# Fitting a nanobody to a mixed surface on ClpS

A binder that covers a charged rim and a greasy centre has two chemical jobs at once. It must bring nonpolar side chains to the centre, and it must find partners for the polar groups it takes out of water. This site on ClpS, the ATP-dependent Clp protease adapter protein from Actinomycetota, posed that problem to a nanobody.

Target sequence: MQATFAHATAPTLSSAPGTQTPPREITERKQSQEPPWKVILHNDDFTPMEHVVTVLRKVIPRMGVKRAMTIMLEAHTKGKAVVVKCHKELAELYQESLNNEGLISTIEPD

Starting nanobody: DVQLQASGGGSVQAGGSLRLSCVASQNISDFEAMGWYRQVPGSQRERVALIASSITSYAGSVEGRFTISRDNAKNSIYLQMNNLKPEDSAVYYCRAFTDDSYWGQGTQVTVSS

Structure prediction before any mutation:
């Protein structure tokens, strides 16, 4: 994931007409990817907090203990929490997997 | 960018087995997820299987017959296809999810009655 250089090329001096060409256009079409979706965890007073943390770490890639605890506590205190933002097909996978483990999860566009 | 190379397709009779492989140009342990899709002419690509972290998901039509697996050391995922049926005939594509998504070249699977 090495996208930092792309940020520097856009804002030249109202560019002379016809300057920025092919690579930018290809990148823009590639970046017309679908918008991300949110995976939401809802409060569930009957599920042990340790189970929630364990499941979040099992299902979501690279989910750390501290982040999982924060998500669980936010869902408990505020009724819901965003677990992750990702591609729609991955959000569907995560929602299904969280639900299969007994958690209450929905997805929605970001 | 990520390049993906799928292989292992071929022709088999119904009831047979095939194993598809997909090799990535980068370390797949850094990917969010990977998966297999298939397409028959005139139709959209359909999702067959996904693998992310320690979880997998399968299309209902292949569940119990197909198994997706991952080998991080070989930068590869696999699709073991057992008890193949004529309706499994398609071009199979692998896909990798990062911040974006990338497709591999297709490999043809043909199942004869």
């Amino acid at each position: 994931m090495q996208a930092t250089f792309a940020h520097a090329t856009a804002p030249t001096l109202s560019s002379a007409p016809g300057t920025q060409t092919p690579p930018r256009e290809i990148t823009e079409r590639k970046q017309s990817q679908e918008p991300p979706w949110k995976v939401i965890l809802h409060n569930d007073d009957f599920t042990p907090m340790e189970h929630v943390v364990t499941v979040l770490r099992k299902v979501i890639p690279r989910m750390g203990v501290k982040r999982a605890m924060t998500i669980m506590l936010e869902a408990h205190t505020k009724g819901k929490a965003v677990v992750v933002k990702c591609h729609k097909e991955l959000a569907e996978l995560y929602q299904e997997s969280l639900n299969n483990e007994g958690l209450i999860s929905t997805i929605e566009p970001d | 960018d990520v390049q993906l190379q799928a292989s292992g397709g071929g022709s088999v009779q119904a009831g047979g087995s095939l194993r598809l492989s997909c090799v990535a140009s980068q370390n797949i342990s850094d990917f969010e997820a990977m998966g297999w899709y298939r397409q028959v002419p005139g139709s959209q690509r359909e999702r067959v299987a996904l693998i992310a972290s320690s979880i997998t998901s399968y299309a209902g039509s292949v569940e119990g017959r197909f198994t997706i697996s991952r080998d991080n050391a070989k930068n590869s995922i696999y699709l073991q296809m057992n008890n193949l049926k004529p309706e499994d005939s398609a071009v199979y594509y692998c896909r990798a999810f990062t911040d974006d998504s990338y497709w591999g070249q297709g490999t043809q699977v043909t199942v004869s009655s």

All structures and outcomes here were computed, with a structure prediction rather than an experiment deciding each comparison. Residues are numbered sequentially along each chain, not by an antibody scheme.

The target offered a helical face bearing Leu90, Leu93 and Tyr94, bordered by His87, Glu89 and Glu92. Beside it, Lys58 and Val59 led into a loop carrying Pro61 and Arg62. At the start, the nanobody's CDR1 reached Arg62 and Leu90, CDR2 spanned the Lys58 region and Leu93, and CDR3 and the framework met the His87 and Glu89 edge. Each round mutated the best design so far, called the parent sequence.

## CDR3 and its neighbouring loops

Round 1 made Asp99Arg in CDR3, and the variant was predicted to bind about the same as the parent sequence. The binding pose moved, but neither side chain held a steady contact with the target. A charge reversal with no partner probably had little to act on, and Asp99 stayed.

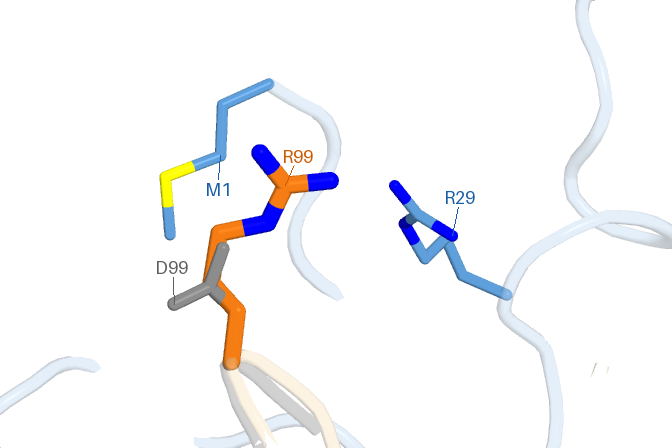
Asp99Arg with target Met1 and Arg29, showing the old side chain in gray, the new one in orange and target residues in blue. Dashes in these pictures mark polar contacts in a single prediction; some don't hold up in repeat predictions, and the text doesn't count them.

Round 2 combined Asp30Gln, Ile55Phe and Phe97Val, one in each CDR. The variant looked like a far worse binder in the prediction, which could not place it reliably. In the parent sequence, Asp30 had grazed target Arg62, Ile55 had nestled among Val59, Leu93, Tyr94 and Ser97, and Phe97 had covered His87 and Leu90. Crowding at 55 or lost coverage at 97 were both plausible, but neither was isolated. All three mutations were dropped.

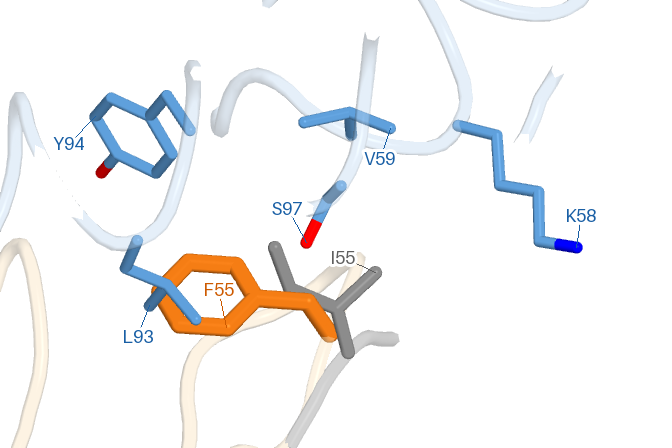
Ile55Phe, laid onto the earlier pose, with target Lys58, Val59, Leu93, Tyr94 and Ser97.

## CDR1 at the arginine

Round 3 tried Glu32Asp, a likely win on predicted binding against the parent sequence. Glu32 had formed a salt bridge with target Arg62, touched Leu90 and hydrogen-bonded to Tyr94. Asp32 kept only the salt bridge, but the nanobody resettled, and the backbone of its Asp30 and Phe31 gained hydrogen bonds to Arg62. The shorter acid may have drawn the loop close enough to engage the arginine's several donors. Asp32 was carried forward.

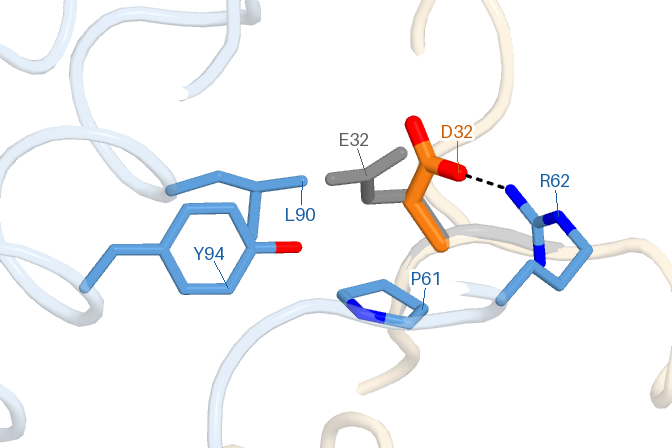
Glu32Asp, with the old binder laid onto the new pose, beside target Pro61, Arg62, Leu90 and Tyr94.

## CDR2 between helix and loop

Round 4 made Ala52Ser, and the variant was predicted to bind tighter than the parent sequence. Ala52 had only brushed target Leu93 and Tyr94. In an adjusted pose, Ser52 hydrogen-bonded to Tyr94. Serine adds a hydroxyl with very little bulk, which seemed to suit a narrow space beside a tyrosine. It was kept.

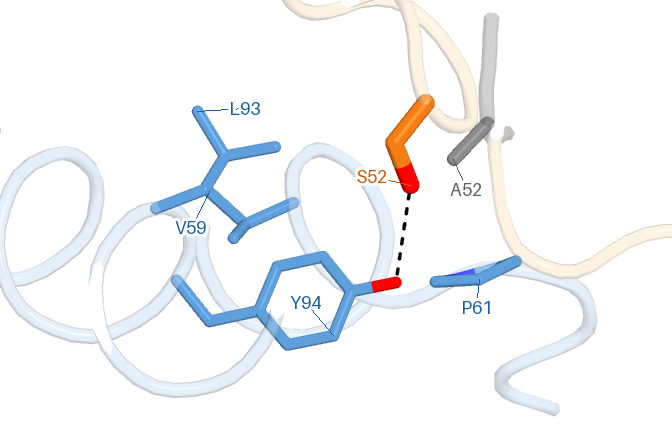
Ala52Ser with target Val59, Pro61, Leu93 and Tyr94.

Round 5's Ser52Val looked like a far worse binder in the model. Valine traded the hydrogen bond for nonpolar contact with target Pro61, Leu93 and Tyr94. As the pose changed, the nanobody's Ser54 lost its bond to the Lys58 backbone, and Ile55 came away from Leu93 and Tyr94. The branched side chain apparently made its own contacts at its neighbours' expense, so Ser52 remained.

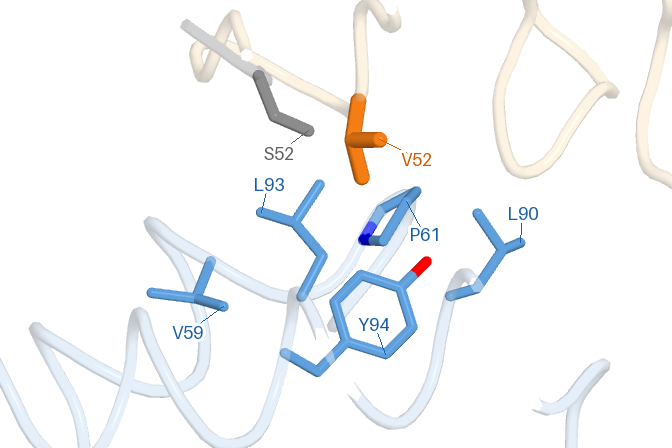
Ser52Val with target Val59, Pro61, Leu90, Leu93 and Tyr94.

Round 6 tested Ser52Ile, which likely lost heavily to the parent sequence on predicted binding. No trustworthy complex emerged to inspect. Isoleucine cannot supply serine's bond to target Tyr94 and is larger than valine, so crowding was a reasonable inference. It was discarded.

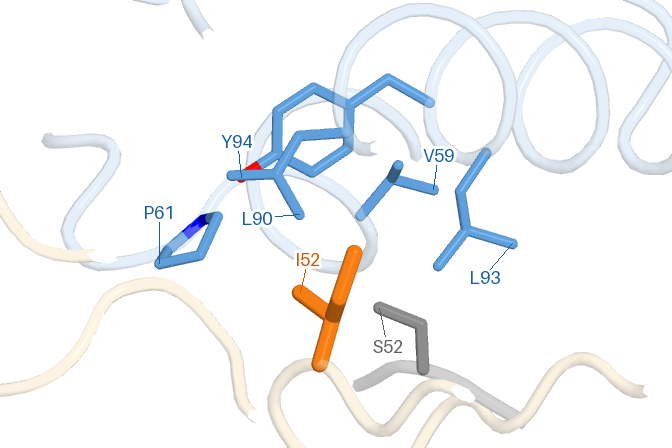
Ser52Ile with target Val59, Pro61, Leu90, Leu93 and Tyr94.

Round 7 made Ser54Thr, and the variant was predicted to bind far more weakly. Ser54 had hydrogen-bonded to the backbone of target Lys58, whereas threonine bonded to the backbone of Val59 and leaned against that residue. The nanobody moved, losing the bonds from Ser52 to Tyr94 and Ser53 to Lys58, along with Leu50's contact with Leu93. A branch so near the backbone may have pushed CDR2 out of register. Ser54 stayed.

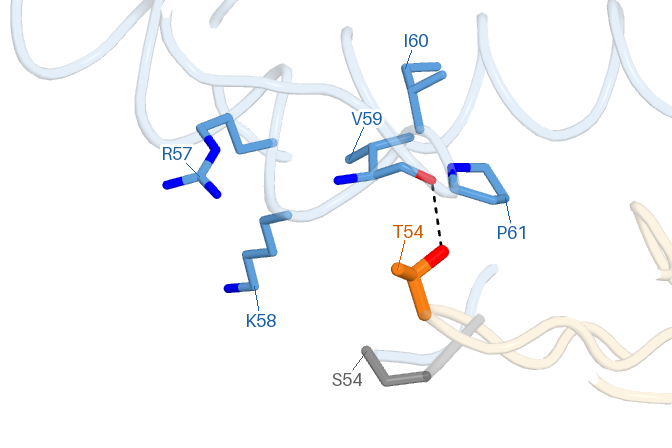
Ser54Thr, with the old binder laid onto the new pose, beside target Arg57, Lys58, Val59, Ile60 and Pro61.

Round 8's Ser57Arg looked like a far worse binder, by prediction, than the parent sequence. Ser57 had sat at the fringe of target Leu93 and Glu96. An arginine might have paired with that glutamate, but the model found no dependable way to dock the variant. The contacts left the cause unexplained, and the mutation was dropped.

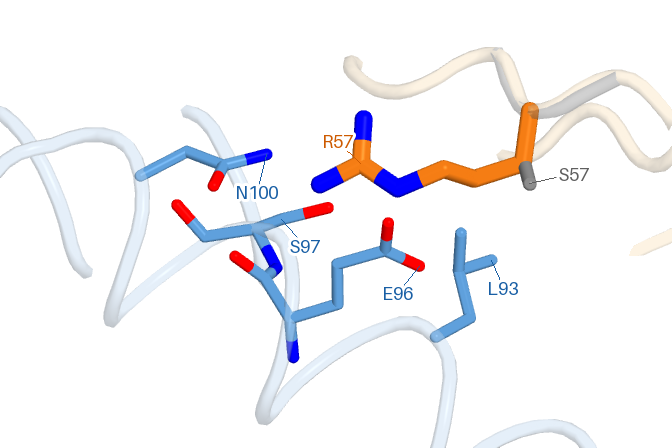
Ser57Arg, laid onto the earlier pose, with target Leu93, Glu96, Ser97 and Asn100.

## Around Leu90 and His87

Round 9 brought Phe31Met, Ser53Ile and Phe97Trp together, likely a large loss on predicted binding. Met31 lacked Phe31's backbone bond to target Arg62. Ile53 still touched Pro61 but had no hydroxyl for the Lys58 backbone, and Trp97 met His87 and Leu90 but no longer Glu89. The altered pose also broke the nanobody's links from Arg47 to Glu89, Ser52 to Tyr94 and Arg95 to His87. No single mutation could be blamed, and none was kept.

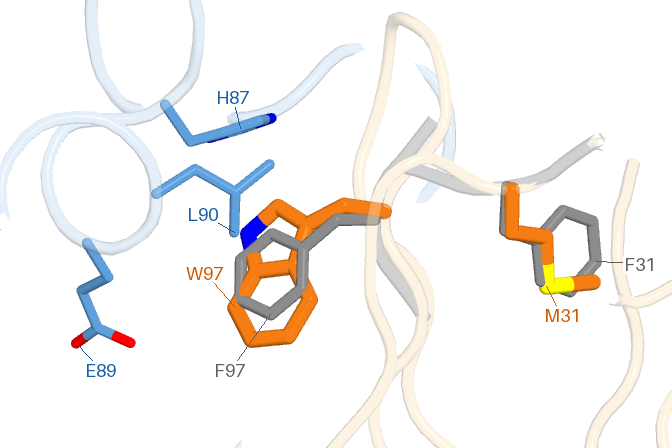
Phe97Trp and Phe31Met, with the old binder laid onto the new pose, and target His87, Glu89 and Leu90.

Round 10 made Ala33Gly in CDR1, and the variant was predicted to bind tighter. Alanine's methyl had rested on target Leu90, which glycine hardly reached. The pose shifted, and the nanobody's Arg95 gained a salt bridge to target Glu34. Extra room or backbone freedom may have allowed a better overall fit, though the local contacts did not explain the gain. Gly33 joined the parent sequence.

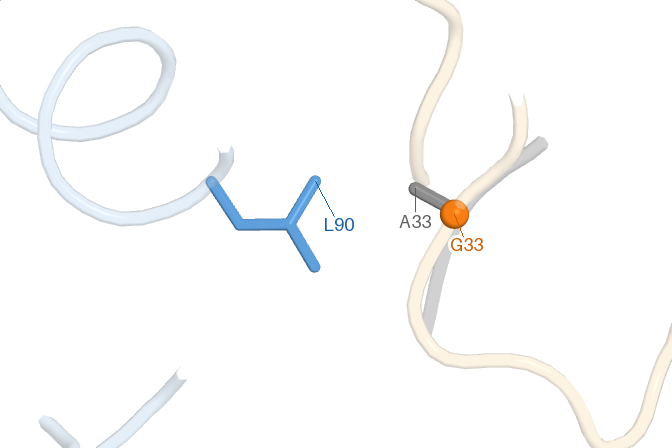
Ala33Gly with target Leu90.

Round 11's Ser101Lys, in CDR3, looked like a worse binder in the prediction. Ser101 had skimmed target Glu34 and His87, while lysine lay against His87. In the new pose, the nanobody's Ser29 and Thr98 gained backbone bonds to Arg62 and His87 respectively. However, Arg95 lost both Glu34 and His87, and Leu50 left Leu93. The lysine may have competed with Arg95 for this edge, and it was not retained.

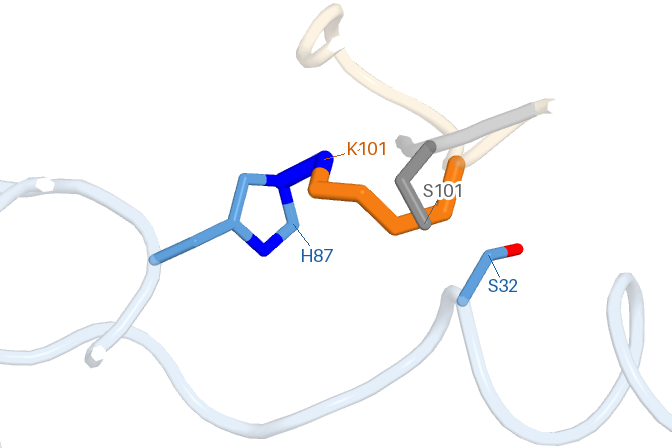
Ser101Lys, with the old binder laid onto the new pose, beside target Ser32 and His87.

## Both sides of the Pro61 loop

Round 12 tried Asp32Thr, a likely loss on predicted binding. By then, Asp32 was pairing with target Arg62, touching Leu90 and making a backbone hydrogen bond with Tyr94. Threonine kept only Leu90, and the backbone bonds from the nanobody's Asp30 and Phe31 to Arg62 vanished too. Together with the glutamate comparison, this suggested that the position needed both negative charge and short reach. Asp32 stayed.

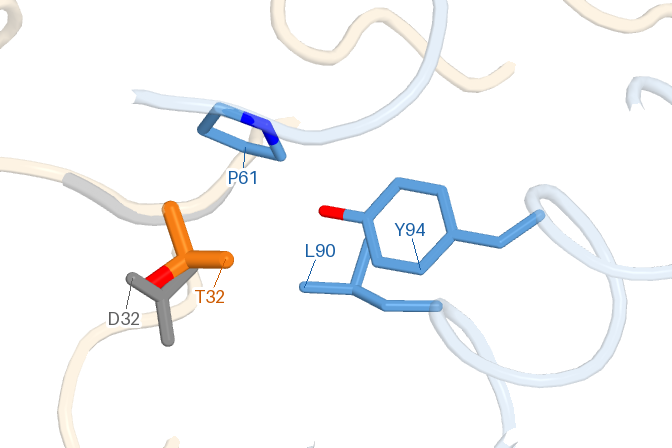
Asp32Thr with target Pro61, Leu90 and Tyr94.

Round 13 combined Ser29Leu, Ser54Glu and Ile55Val, and the variant was predicted to bind tighter. Where Ser29 had only grazed target Arg62, Leu29 bonded to it through the backbone. Glu54 replaced serine's bond to Lys58 with a backbone-to-backbone one and lay against the lysine, without forming a salt bridge. Val55 kept Val59 and Leu93 and exchanged Tyr94 for Ser97.

The pose moved, and the nanobody's Arg95 gave up target Glu34, so that bridge appeared dispensable. Unlike threonine, glutamate has no branch next to the backbone, which might explain why position 54 accepted it. The credit belonged to the set, and all three mutations were carried forward.

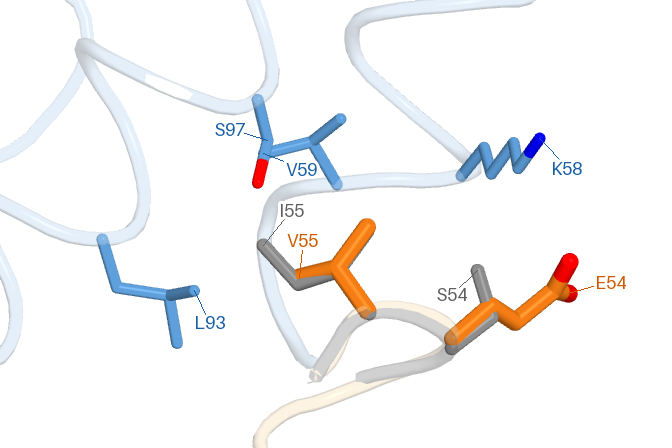
Ile55Val and Ser54Glu, with the old binder laid onto the new pose, beside target Lys58, Val59, Leu93 and Ser97.

Round 14's Phe31Gln looked like a worse binder in the model. Glutamine preserved the backbone bond to target Arg62 and added contact with it, but the pose changed and the nanobody's Leu29 lost its own bond to that arginine. The aromatic ring may have helped shape CDR1, so that its value was indirect. Phe31 remained.

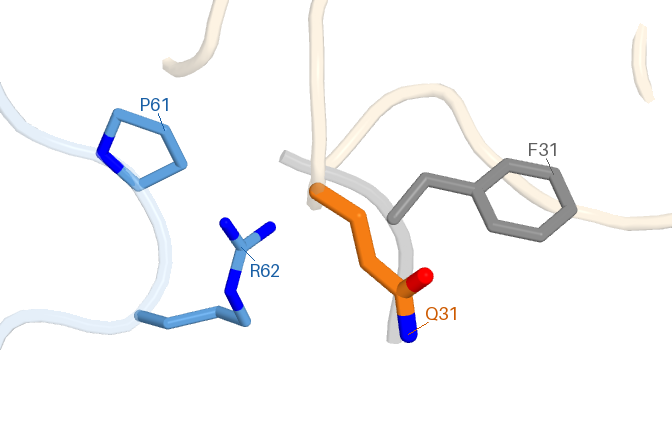
Phe31Gln with target Pro61 and Arg62.

## The Tyr94 and His87 contacts

Round 15 tested Ser52Ala, which likely lost to the parent sequence on predicted binding. Ser52 had both touched target Tyr94 and hydrogen-bonded to it. Alanine, in a shifted pose, kept only the touch. This mirrored round 4 in a different background and supported a role for the hydroxyl itself. Serine stayed.

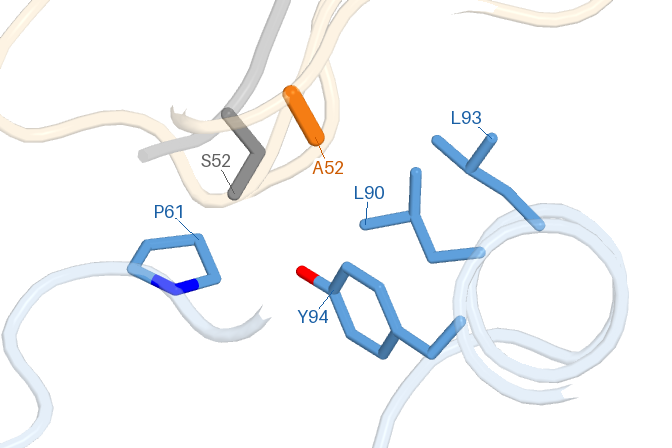
Ser52Ala with target Pro61, Leu90, Leu93 and Tyr94.

Round 16 made Phe97His, and the variant was predicted to bind about the same. Histidine covered target His87, Glu89 and Leu90 as phenylalanine had, and added a hydrogen bond to His87. As the nanobody resettled, its Thr98 backbone also bonded to His87 and Leu50 reached Leu90, but Arg95 lost its bond to His87. The exchanges seemed to cancel, and Phe97 was retained.

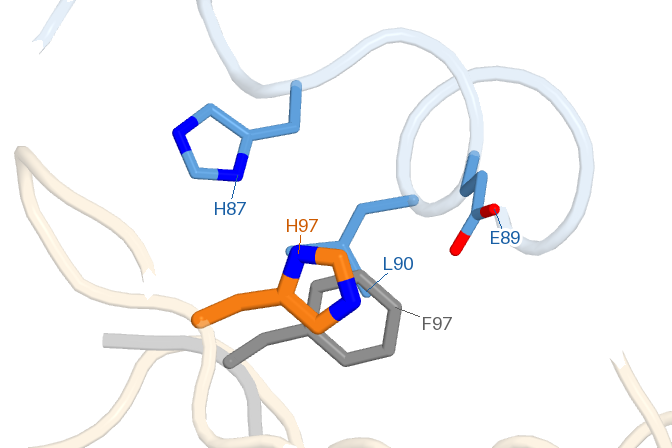
Phe97His with target His87, Glu89 and Leu90.

Round 17 tried Ser52Ile on the updated parent sequence, and the variant looked like a far worse binder in the prediction. Where serine had fitted against target Tyr94 and bonded to it, isoleucine again yielded no credible complex. The intervening mutations had apparently made no room for it, and Ser52 stayed.

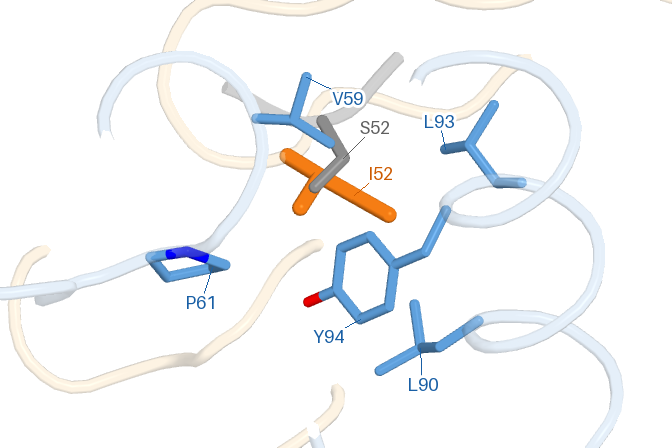
Ser52Ile with target Val59, Pro61, Leu90, Leu93 and Tyr94.

## What the ClpS surface asked for

The best design came from round 13 and carried Ser29Leu, Glu32Asp, Ala33Gly, Ala52Ser, Ser54Glu and Ile55Val. It had a confidently modelled interface and was predicted to bind far better than the starting nanobody.

Final nanobody: DVQLQASGGGSVQAGGSLRLSCVASQNILDFDGMGWYRQVPGSQRERVALISSEVTSYAGSVEGRFTISRDNAKNSIYLQMNNLKPEDSAVYYCRAFTDDSYWGQGTQVTVSS

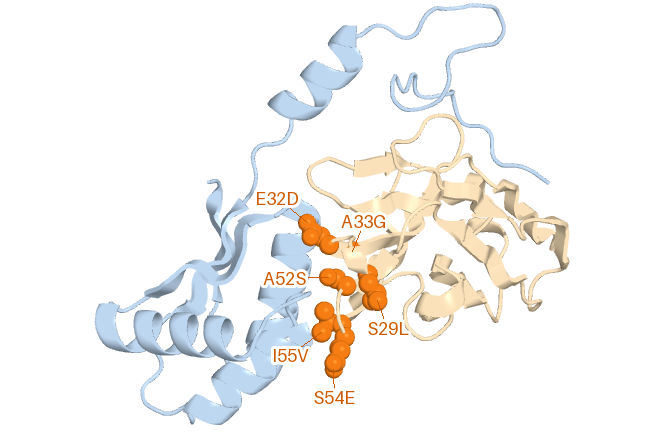
The whole final complex, with the target in pale blue, the binder in pale orange and side chains that differ from the start as orange spheres.

The predictions favored a short acid at nanobody position 32 facing target Arg62, supported by backbone bonds from 29 and 31, with phenylalanine at 31 and glycine at 33. In CDR2, they favored serine at 52 for Tyr94. The best design also held the Lys58 backbone through Ser53 and Glu54, and covered Val59 and Leu93 with modest aliphatic side chains at 55 and, for Leu93, at 50.

At the acidic edge, the nanobody's Tyr37, Arg47 and Arg95 engaged target Glu89, with Arg47 also reaching Glu92 and Arg95 reaching His87, although these three were never mutated. Position 97 accepted either a phenylalanine or a histidine ring over His87 and Leu90.

The changes to avoid, as modelled, were branched hydrophobes at 52, threonine at 32 or 54, and long basic side chains at 57 or 101. Overall, the predictions favored compact side chains that let neighbouring hydrogen bonds form over bulk that gained a contact by displacing them.